The target was 7,8-dihydroneopterin aldolase from Chloroflexota: MKDKINIKNLVVYGVIGINSWERETKQKIEIDLEIESDLSKAMISDDINDTVNYRTISKNIIQHVENSEYYLVEKLAKNLLEICFKEDPNCNSVKITIRKPGAVRFAESVGVTIMRKKNEK

Starting nanobody (numbered sequentially, not by an antibody scheme): EVQLVESGGGVVQPGGSLRLSCAASGFTDSFGGMYWYRQAAGIERELIASISSSRSANYADSVKGRFTISRDNSENTMYLQMNSLRAEDTGLYYCVKRGLIAGSGISFTVVDHWGQGTLVTVSS

Predicted structure:
């Protein structure tokens, strides 16, 4: 399945990192999401309930990151993926990229990309 | 242990109001969609309202304008305010919350947790 909904460069400020100055200061965090979903039903119905509500997902992510204090971008990424699957039943697979711009001198950004898919019970 | 407990059901006359509550316990955080389903006798369960943890709400056409869903994330509680009740609103009302359980490898296992239901009867 290759149909995707994209959220590109969602910018949020939050606490992230292991260094003592990082614990005291919010940093810019850039987030991309690629959400695999079966869009065929929504293409016919024109109904928000048949697709991924990217506004709701973005709002939940922003709220979570603004109130979070993760040490590792890997842990942040995992928890954001969990939020997507908990909040929206139409998320079948989610790929997230998290970037910390300016975190390493001479690099535009550093970060992580991870992907998880949903099994239903 | 995860539990969902509905309350607030009862007998009401047509045109009356009821407020349902759902207390969720045993969850590690406030995330996860919450839902109200209803089931009339001999009919499949119907999703009537949903609400995200950011409080975005959606409603079935049959209840839109009459029912209002809300949630209190600090108490992990969901509510359904039911106004202008009709005979066809009679049924067992279930609270549902979306969760995750341990998956394997690259997967998360999604599960919906269901309460026992609270009975709503609309009759003159």
């Amino acid at each position: 399945m290759k149909d995707k909904i994209n959220i590109k460069n969602l910018v949020v400020y939050g606490v992230i990192g292991i260094n003592s100055w990082e614990r005291e200061t919010k940093q810019k965090i850039e987030i991309d999401l690629e959400i695999e979903s079966d869009l065929s039903k929504a293409m016919i119905s024109d109904d928000i309930n048949d697709t991924v509500n990217y506004r709701t997902i973005s709002k939940n992510i922003i709220q979570h990151v603004e109130n979070s204090e993760y040490y590792l971008v890997e842990k942040l990424a995992k928890n954001l993926l969990e939020i997507c699957f908990k909040e929206d039943p139409n998320c079948n697979s989610v790929k997230i990229t998290i970037r910390k711009p300016g975190a390493v001198r001479f690099a535009e950004s550093v970060g992580v990309t991870i992907m998880r898919k949903k099994n239903e019970k | 242990e995860v539990q969902l407990v509905e309350s607030g059901g009862g007998v009401v006359q047509p045109g009356g109001s009821l407020r349902l509550s759902c207390a969720a316990s045993g969850f590690t955080d406030s995330f996860g969609g919450m839902y109200w389903y209803r089931q009339a006798a001999g009919i499949e369960r119907e999703l009537i309202a949903s609400i995200s943890s950011s409080r975005s709400a959606n409603y079935a056409d049959s209840v839109k304008g009459r029912f209002t869903i809300s949630r209190d994330n600090s108490e992990n509680t969901m509510y359904l305010q039911m106004n202008s009740l009709r005979a066809e609103d009679t049924g067992l009302y279930y609270c549902v919350k979306r969760g995750l359980i341990a998956g394997s490898g690259i997967s998360f296992t999604v599960v919906d947790h269901w309460g026992q239901g609270t009975l709503v009867t609309v009759s003159s």

However plausible they seem, the structures and binding effects below were computed, not measured.

## Step 1: Positions 33, 58 and 110

Gly33→Tyr/Asn58→Leu/Val110→Gly altered all three binding loops. Gly33 had hydrogen-bonded backbone to backbone with target Lys86, and Val110 likewise with target Asn119 and Lys121 while resting against Lys118. Asn58 had grazed target Ile48 and Asn49.

The variant came out far behind the start in the prediction, with no reliable binding pose. Tyrosine may have crowded a close backbone contact, and glycine may have loosened CDR3.

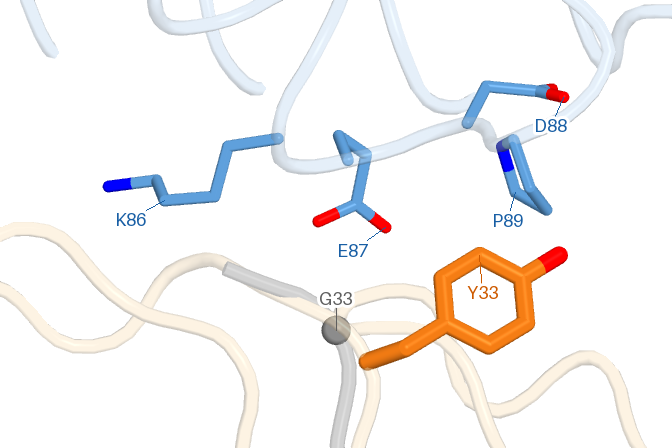
Gly33→Tyr beside target Lys86 and Glu87, with the old residue gray, the new one orange and the target's residues blue. The close-ups each come from a single predicted structure, whose polar contacts are dashed; only those that persist from model to model count as bonds in the text.

## Step 2: Positions 54 and 106

Before Ser54→Tyr/Ile106→Thr, Ser54 in CDR2 lay against target Lys59 and hydrogen-bonded to Asn60. Ile106 in CDR3 paired its backbone with target Lys117.

The prediction came out about level, so the start was kept. Tyr54 retained the Lys59 contact but lost the Asn60 bonds, suggesting they were dispensable. Thr106 kept the backbone pairing, which needs no particular side chain.

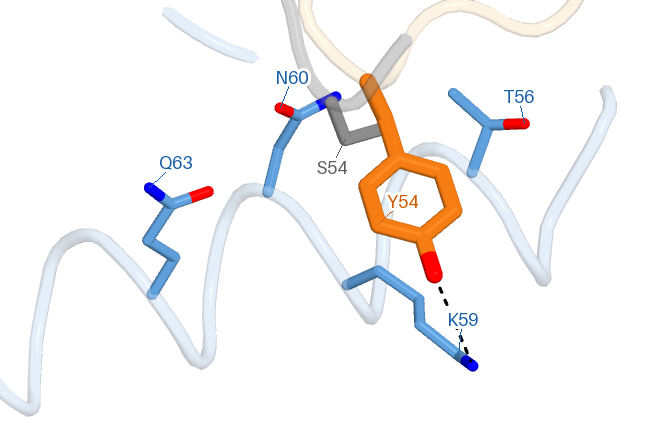
Ser54→Tyr near target Thr56, Lys59, Asn60 and Gln63.

## Step 3: Positions 59 and 109

Tyr59→Thr/Thr109→Val changed two peripheral residues. Binder Tyr59 had no lasting target contact, and Thr109 only brushed target Asn119 and Lys121.

This pair came out ahead in the prediction and became the best design so far. Thr59 stayed off the target, Val109 skimmed Asn119, and binder Ser107 gained a backbone bond to Asn119. The replaced residues' own contacts did not explain the gain.

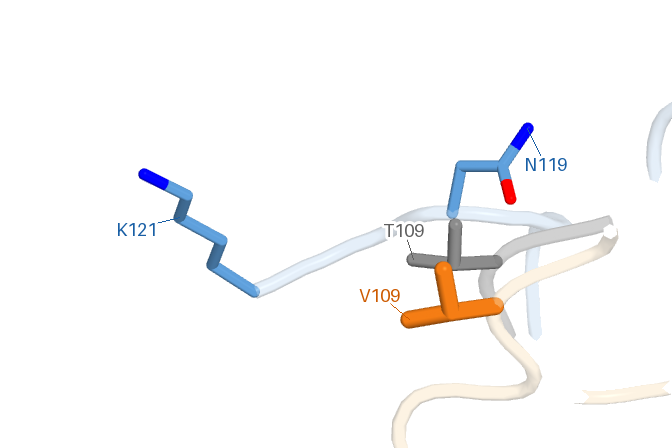
Thr109→Val beside target Asn119 and Lys121.

## Step 4: Positions 53, 58 and 106

Ser53→Lys/Asn58→Glu/Ile106→Thr replaced a CDR2 serine that hydrogen-bonded to both Asn60 and Glu87 on the target's helices. Asn58 and Ile106 had only slight contact with target Asn49 and Arg116, respectively.

In the prediction it fell far behind the best design so far and could not be placed reliably. Lysine was probably too long for serine's bridging role, despite the nearby negative charge.

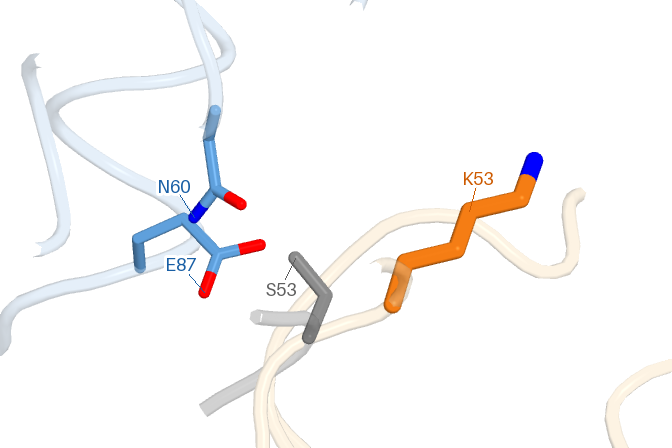
Ser53→Lys with target Asn60 and Glu87.

## Step 5: Positions 53, 106 and 108

Ser53→Lys/Ile106→Thr/Phe108→Tyr repeated two of those replacements and added one in CDR3. Phe108 had nestled among target Lys78, Leu81, Glu82, Phe85 and Arg116, its backbone paired with Asn119.

The result was far behind in the prediction, without a trustworthy pose. Burying a hydroxyl could be costly, but Lys53 was enough of a suspect to leave tyrosine's effect unknown.

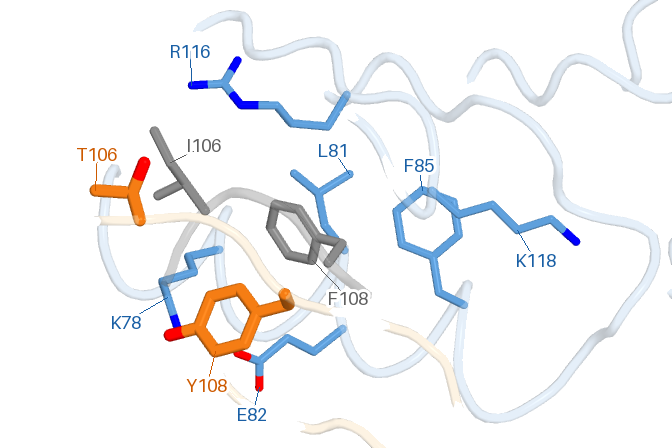
Phe108→Tyr/Ile106→Thr overlaid on the earlier pose, near target Leu81, Phe85 and Arg116.

## Step 6: Positions 31 and 100

Phe31→Tyr/Leu100→Lys changed two hydrophobic contacts: Phe31 in CDR1 against target Asn60, His64 and Ile83, and Leu100 in CDR3 against target Glu82 and Lys86.

The prediction put this variant far behind. Tyr31 still lay against His64 and Ile83 and gained a hydrogen bond to His64. Lys100, however, held no stable contact, and CDR3 lost backbone bonds to target Asn119. The likelier cost was losing leucine's packing against the nonpolar stems of charged side chains.

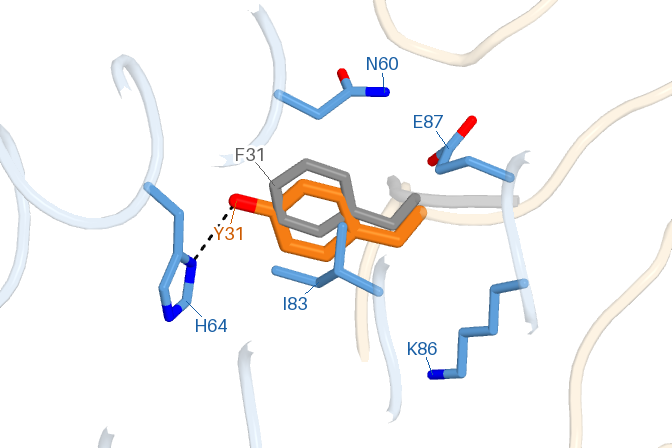
Phe31→Tyr among target Asn60, His64 and Ile83.

## Step 7: Positions 31, 32 and 110

Phe31→Lys/Gly32→Asn/Val110→Leu replaced the same ring and its neighbor Gly32, whose backbone bonded to target Glu87. Val110 had touched target Lys118 and bonded to Asn119.

These came out far behind in the prediction, and no dependable complex emerged. Losing aromatic packing while adding bulk at position 32 may have unseated CDR1.

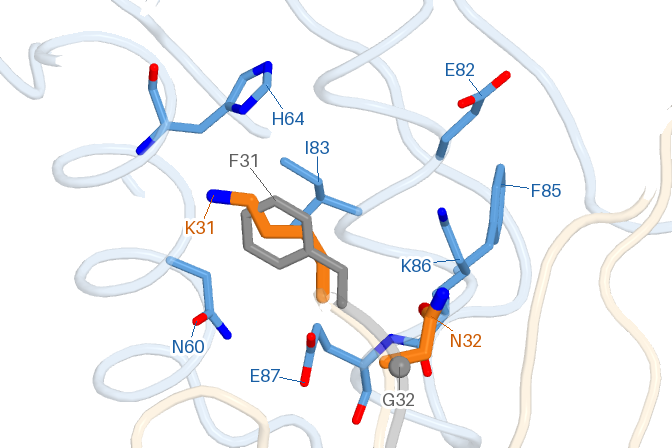
Phe31→Lys/Gly32→Asn overlaid on the earlier pose, near target His64, Ile83 and Glu87.

## Step 8: Positions 32, 33 and 108

Gly32→Arg/Gly33→Gln/Phe108→Asp changed the glycines bonded to target Glu87 and Lys86, plus the ring against target Leu81 and Phe85.

The design landed far behind in the prediction, its placement uncertain. Either crowding at the glycines or a charge in a largely nonpolar pocket could account for that.

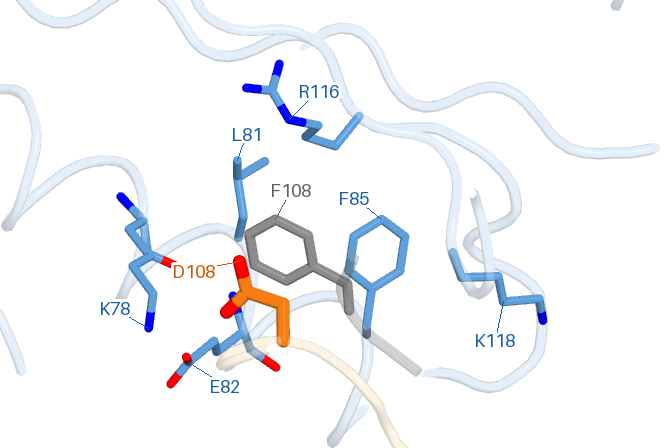
Phe108→Asp overlaid on the earlier pose, near target Leu81, Glu82 and Phe85.

## Step 9: Positions 35, 100 and 110

Before Tyr35→Phe/Leu100→Lys/Val110→Ile, Tyr35 grazed target Pro89, Leu100 lay across target Glu82 and Lys86, and Val110 met target Lys118 and Asn119.

This set also came out far behind in the prediction, with no credible pose. The other replacements being conservative, suspicion fell on Lys100, as in step 6.

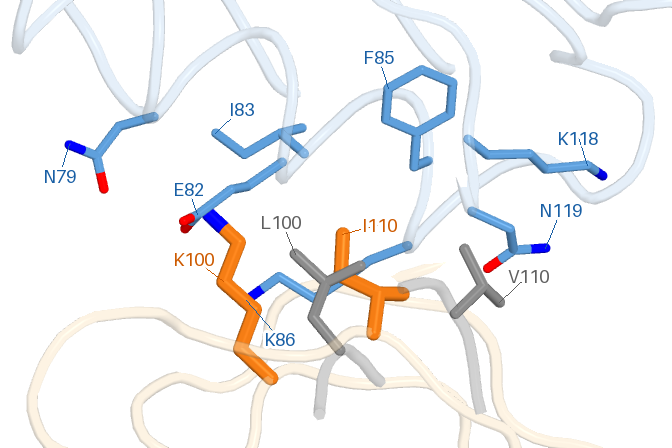
Val110→Ile/Leu100→Lys overlaid on the earlier pose, near target Glu82, Lys86 and Lys118.

## Step 10: Positions 53 and 109

Ser53→Lys/Val109→Thr exchanged the serine bridging target Asn60 and Glu87, and restored threonine where valine had skimmed target Asn119.

The pair trailed far behind in the prediction and lacked a reliable pose. Since Thr109 had been compatible with the starting complex, Lys53 was the probable cause.

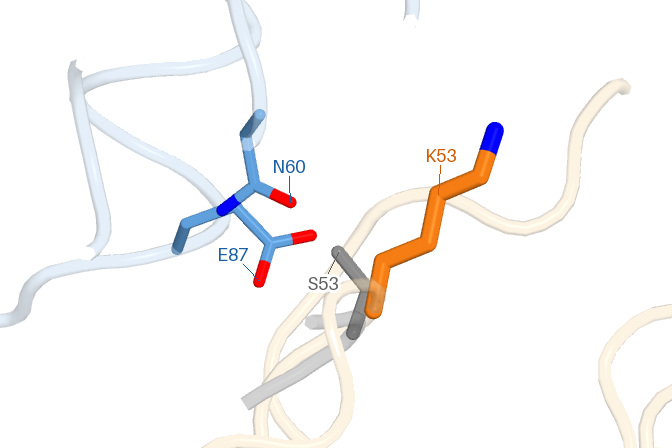
Ser53→Lys next to target Asn60 and Glu87.

## Step 11: Positions 31, 103 and 109

Phe31→Tyr/Gly103→Asp/Val109→Thr involved the ring against target Asn60, His64 and Ile83, a CDR3 glycine without a regular partner, and the valine near target Asn119.

The combination came out far ahead in the prediction and became the best design so far. Tyr31 kept its His64 and Ile83 packing and hydrogen-bonded to His64. Asp103 formed salt bridges with target Lys78 and Arg116, while Thr109 bonded to Asn119 and touched target Lys121. Elsewhere, binder Ser54 and Arg98 gained hydrogen bonds, and Ser107 lost its backbone bond to Asn119.

Adding polar partners while preserving the packing probably helped, though no single replacement could be credited.

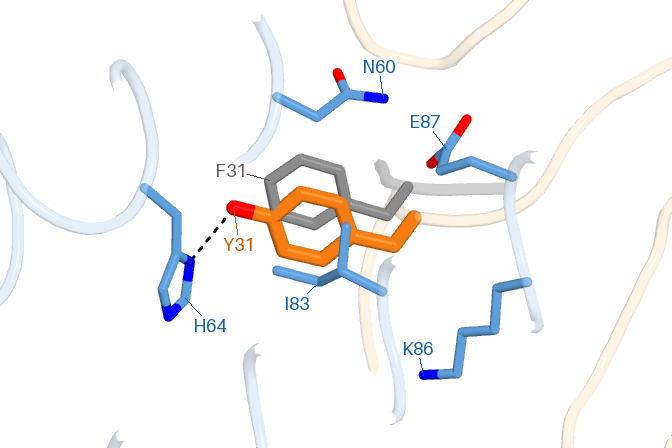
Phe31→Tyr beside target His64 and Ile83.

## Step 12: Positions 52, 106 and 108

Ser52→Tyr/Ile106→Leu/Phe108→Asn was made on that new design. Ser52 had lightly touched target Thr56, Asn60 and Glu87. Ile106 had paired with target Lys117, and Phe108 had filled the pocket at target Leu81 and Phe85.

The prediction left it far behind, with no convincing pose. Small, polar asparagine probably could not replace the ring, and Tyr52 may have added crowding.

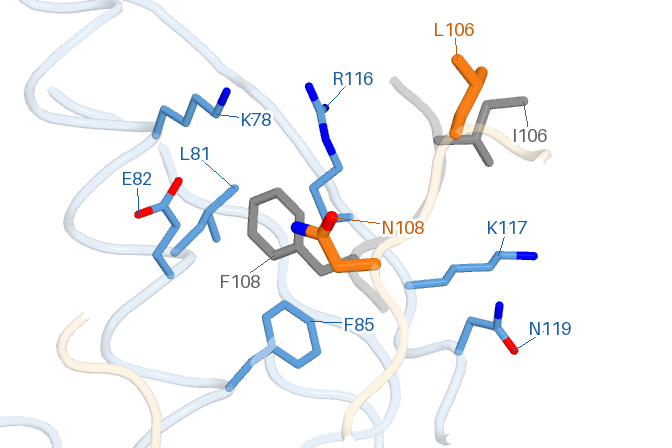
Phe108→Asn/Ile106→Leu overlaid on the earlier pose, near target Leu81, Phe85 and Lys117.

## Step 13: Positions 31 and 32

Tyr31→Phe/Gly32→Ala removed the hydroxyl bonded to target His64 and added a methyl to the glycine bonded to target Glu87.

The variant came out far behind in the prediction. Phe31 still packed against His64 and Ile83, and Ala32 touched target Lys86, but both hydrogen bonds were gone. Either loss could have mattered.

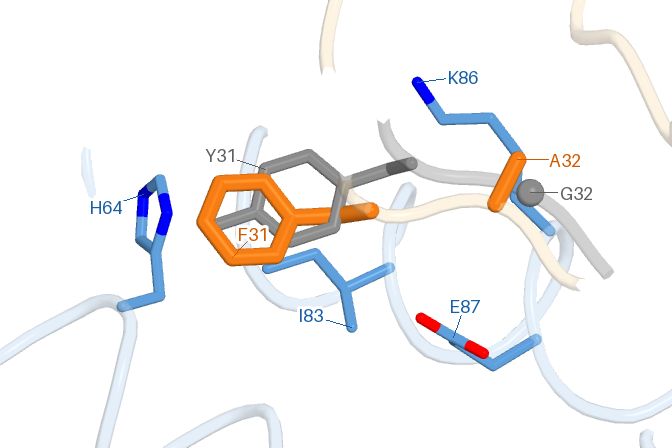
Tyr31→Phe/Gly32→Ala with target His64, Ile83, Lys86 and Glu87.

## Step 14: Positions 106, 107 and 110

Ile106→Glu/Ser107→Tyr/Val110→Thr ran along a target strand. Ile106 had paired with its Lys117, Ser107 had leaned on that lysine, and Val110 had paired with target Asn119 and Lys121.

This one came out behind in the prediction. The backbone pairing survived and Tyr107 touched Lys117 and Asn119, but binder Phe108 lost contact with target Lys78. The loop may have shifted, although the contacts offered little explanation.

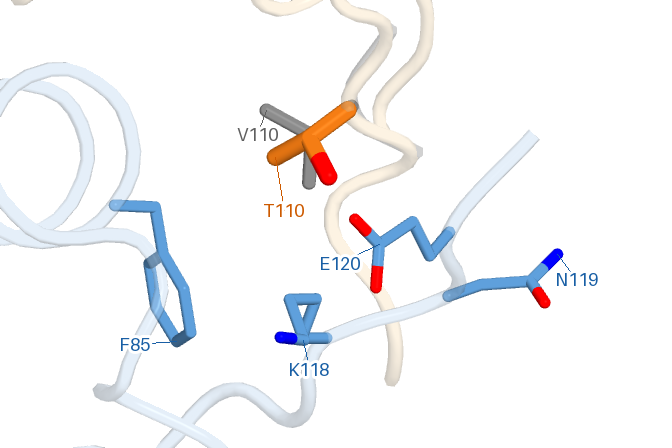
Val110→Thr near target Phe85, Lys118, Asn119 and Glu120.

## Step 15: Positions 53, 98 and 111

Ser53→Tyr/Arg98→Gln/Val111→Tyr changed the serine bridging target Asn60 and Glu87, along with two CDR3 residues. Arg98 had bonded to target Phe85's backbone, lain against Lys86 and Pro89, and formed a salt bridge with Glu120, despite nearby Lys118. Val111 had grazed target Lys121.

In the prediction the variant ended far behind, without a dependable pose. Bulk at position 53 and the loss of arginine's contacts were both plausible causes.

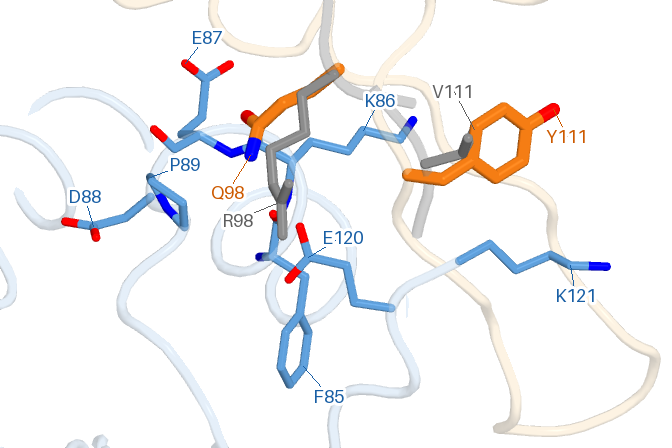
Arg98→Gln/Val111→Tyr overlaid on the earlier pose, near target Phe85, Pro89, Glu120 and Lys121.

## What the predictions favored

The best design overall came from step 11: EVQLVESGGGVVQPGGSLRLSCAASGFTDSYGGMYWYRQAAGIERELIASISSSRSANTADSVKGRFTISRDNSENTMYLQMNSLRAEDTGLYYCVKRGLIADSGISFTVVDHWGQGTLVTVSS

It differed from the start by Phe31→Tyr/Tyr59→Thr/Gly103→Asp and came out far ahead of it in the prediction, with a confidently modelled interface.

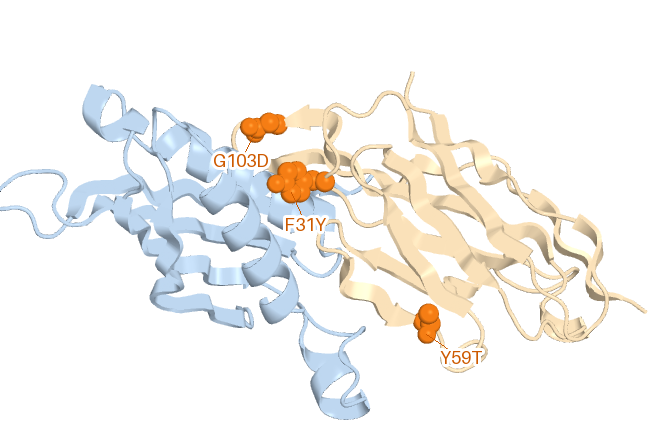
The final complex, with the target pale blue, the binder pale orange and side chains differing from the start as orange spheres.

Against the target's helices, the predictions favored an aromatic ring with a hydroxyl at binder position 31, glycines at 32 and 33 for close backbone bonding, and a small hydrogen-bonding residue at 53. In CDR3 they favored arginine at 98, hydrophobic Leu100 and Phe108, and an acid at 103 facing target Lys78 and Arg116. Binder residues 106, 108 and 110 paired their backbones with the target's Lys117 to Lys121 stretch, supported by Thr109's hydrogen bond.

The changes to avoid were added bulk at 32, 33 or 53, lysine at 100, and polar replacements at 108. Because replacements always came in groups, each of these preferences remained an inference.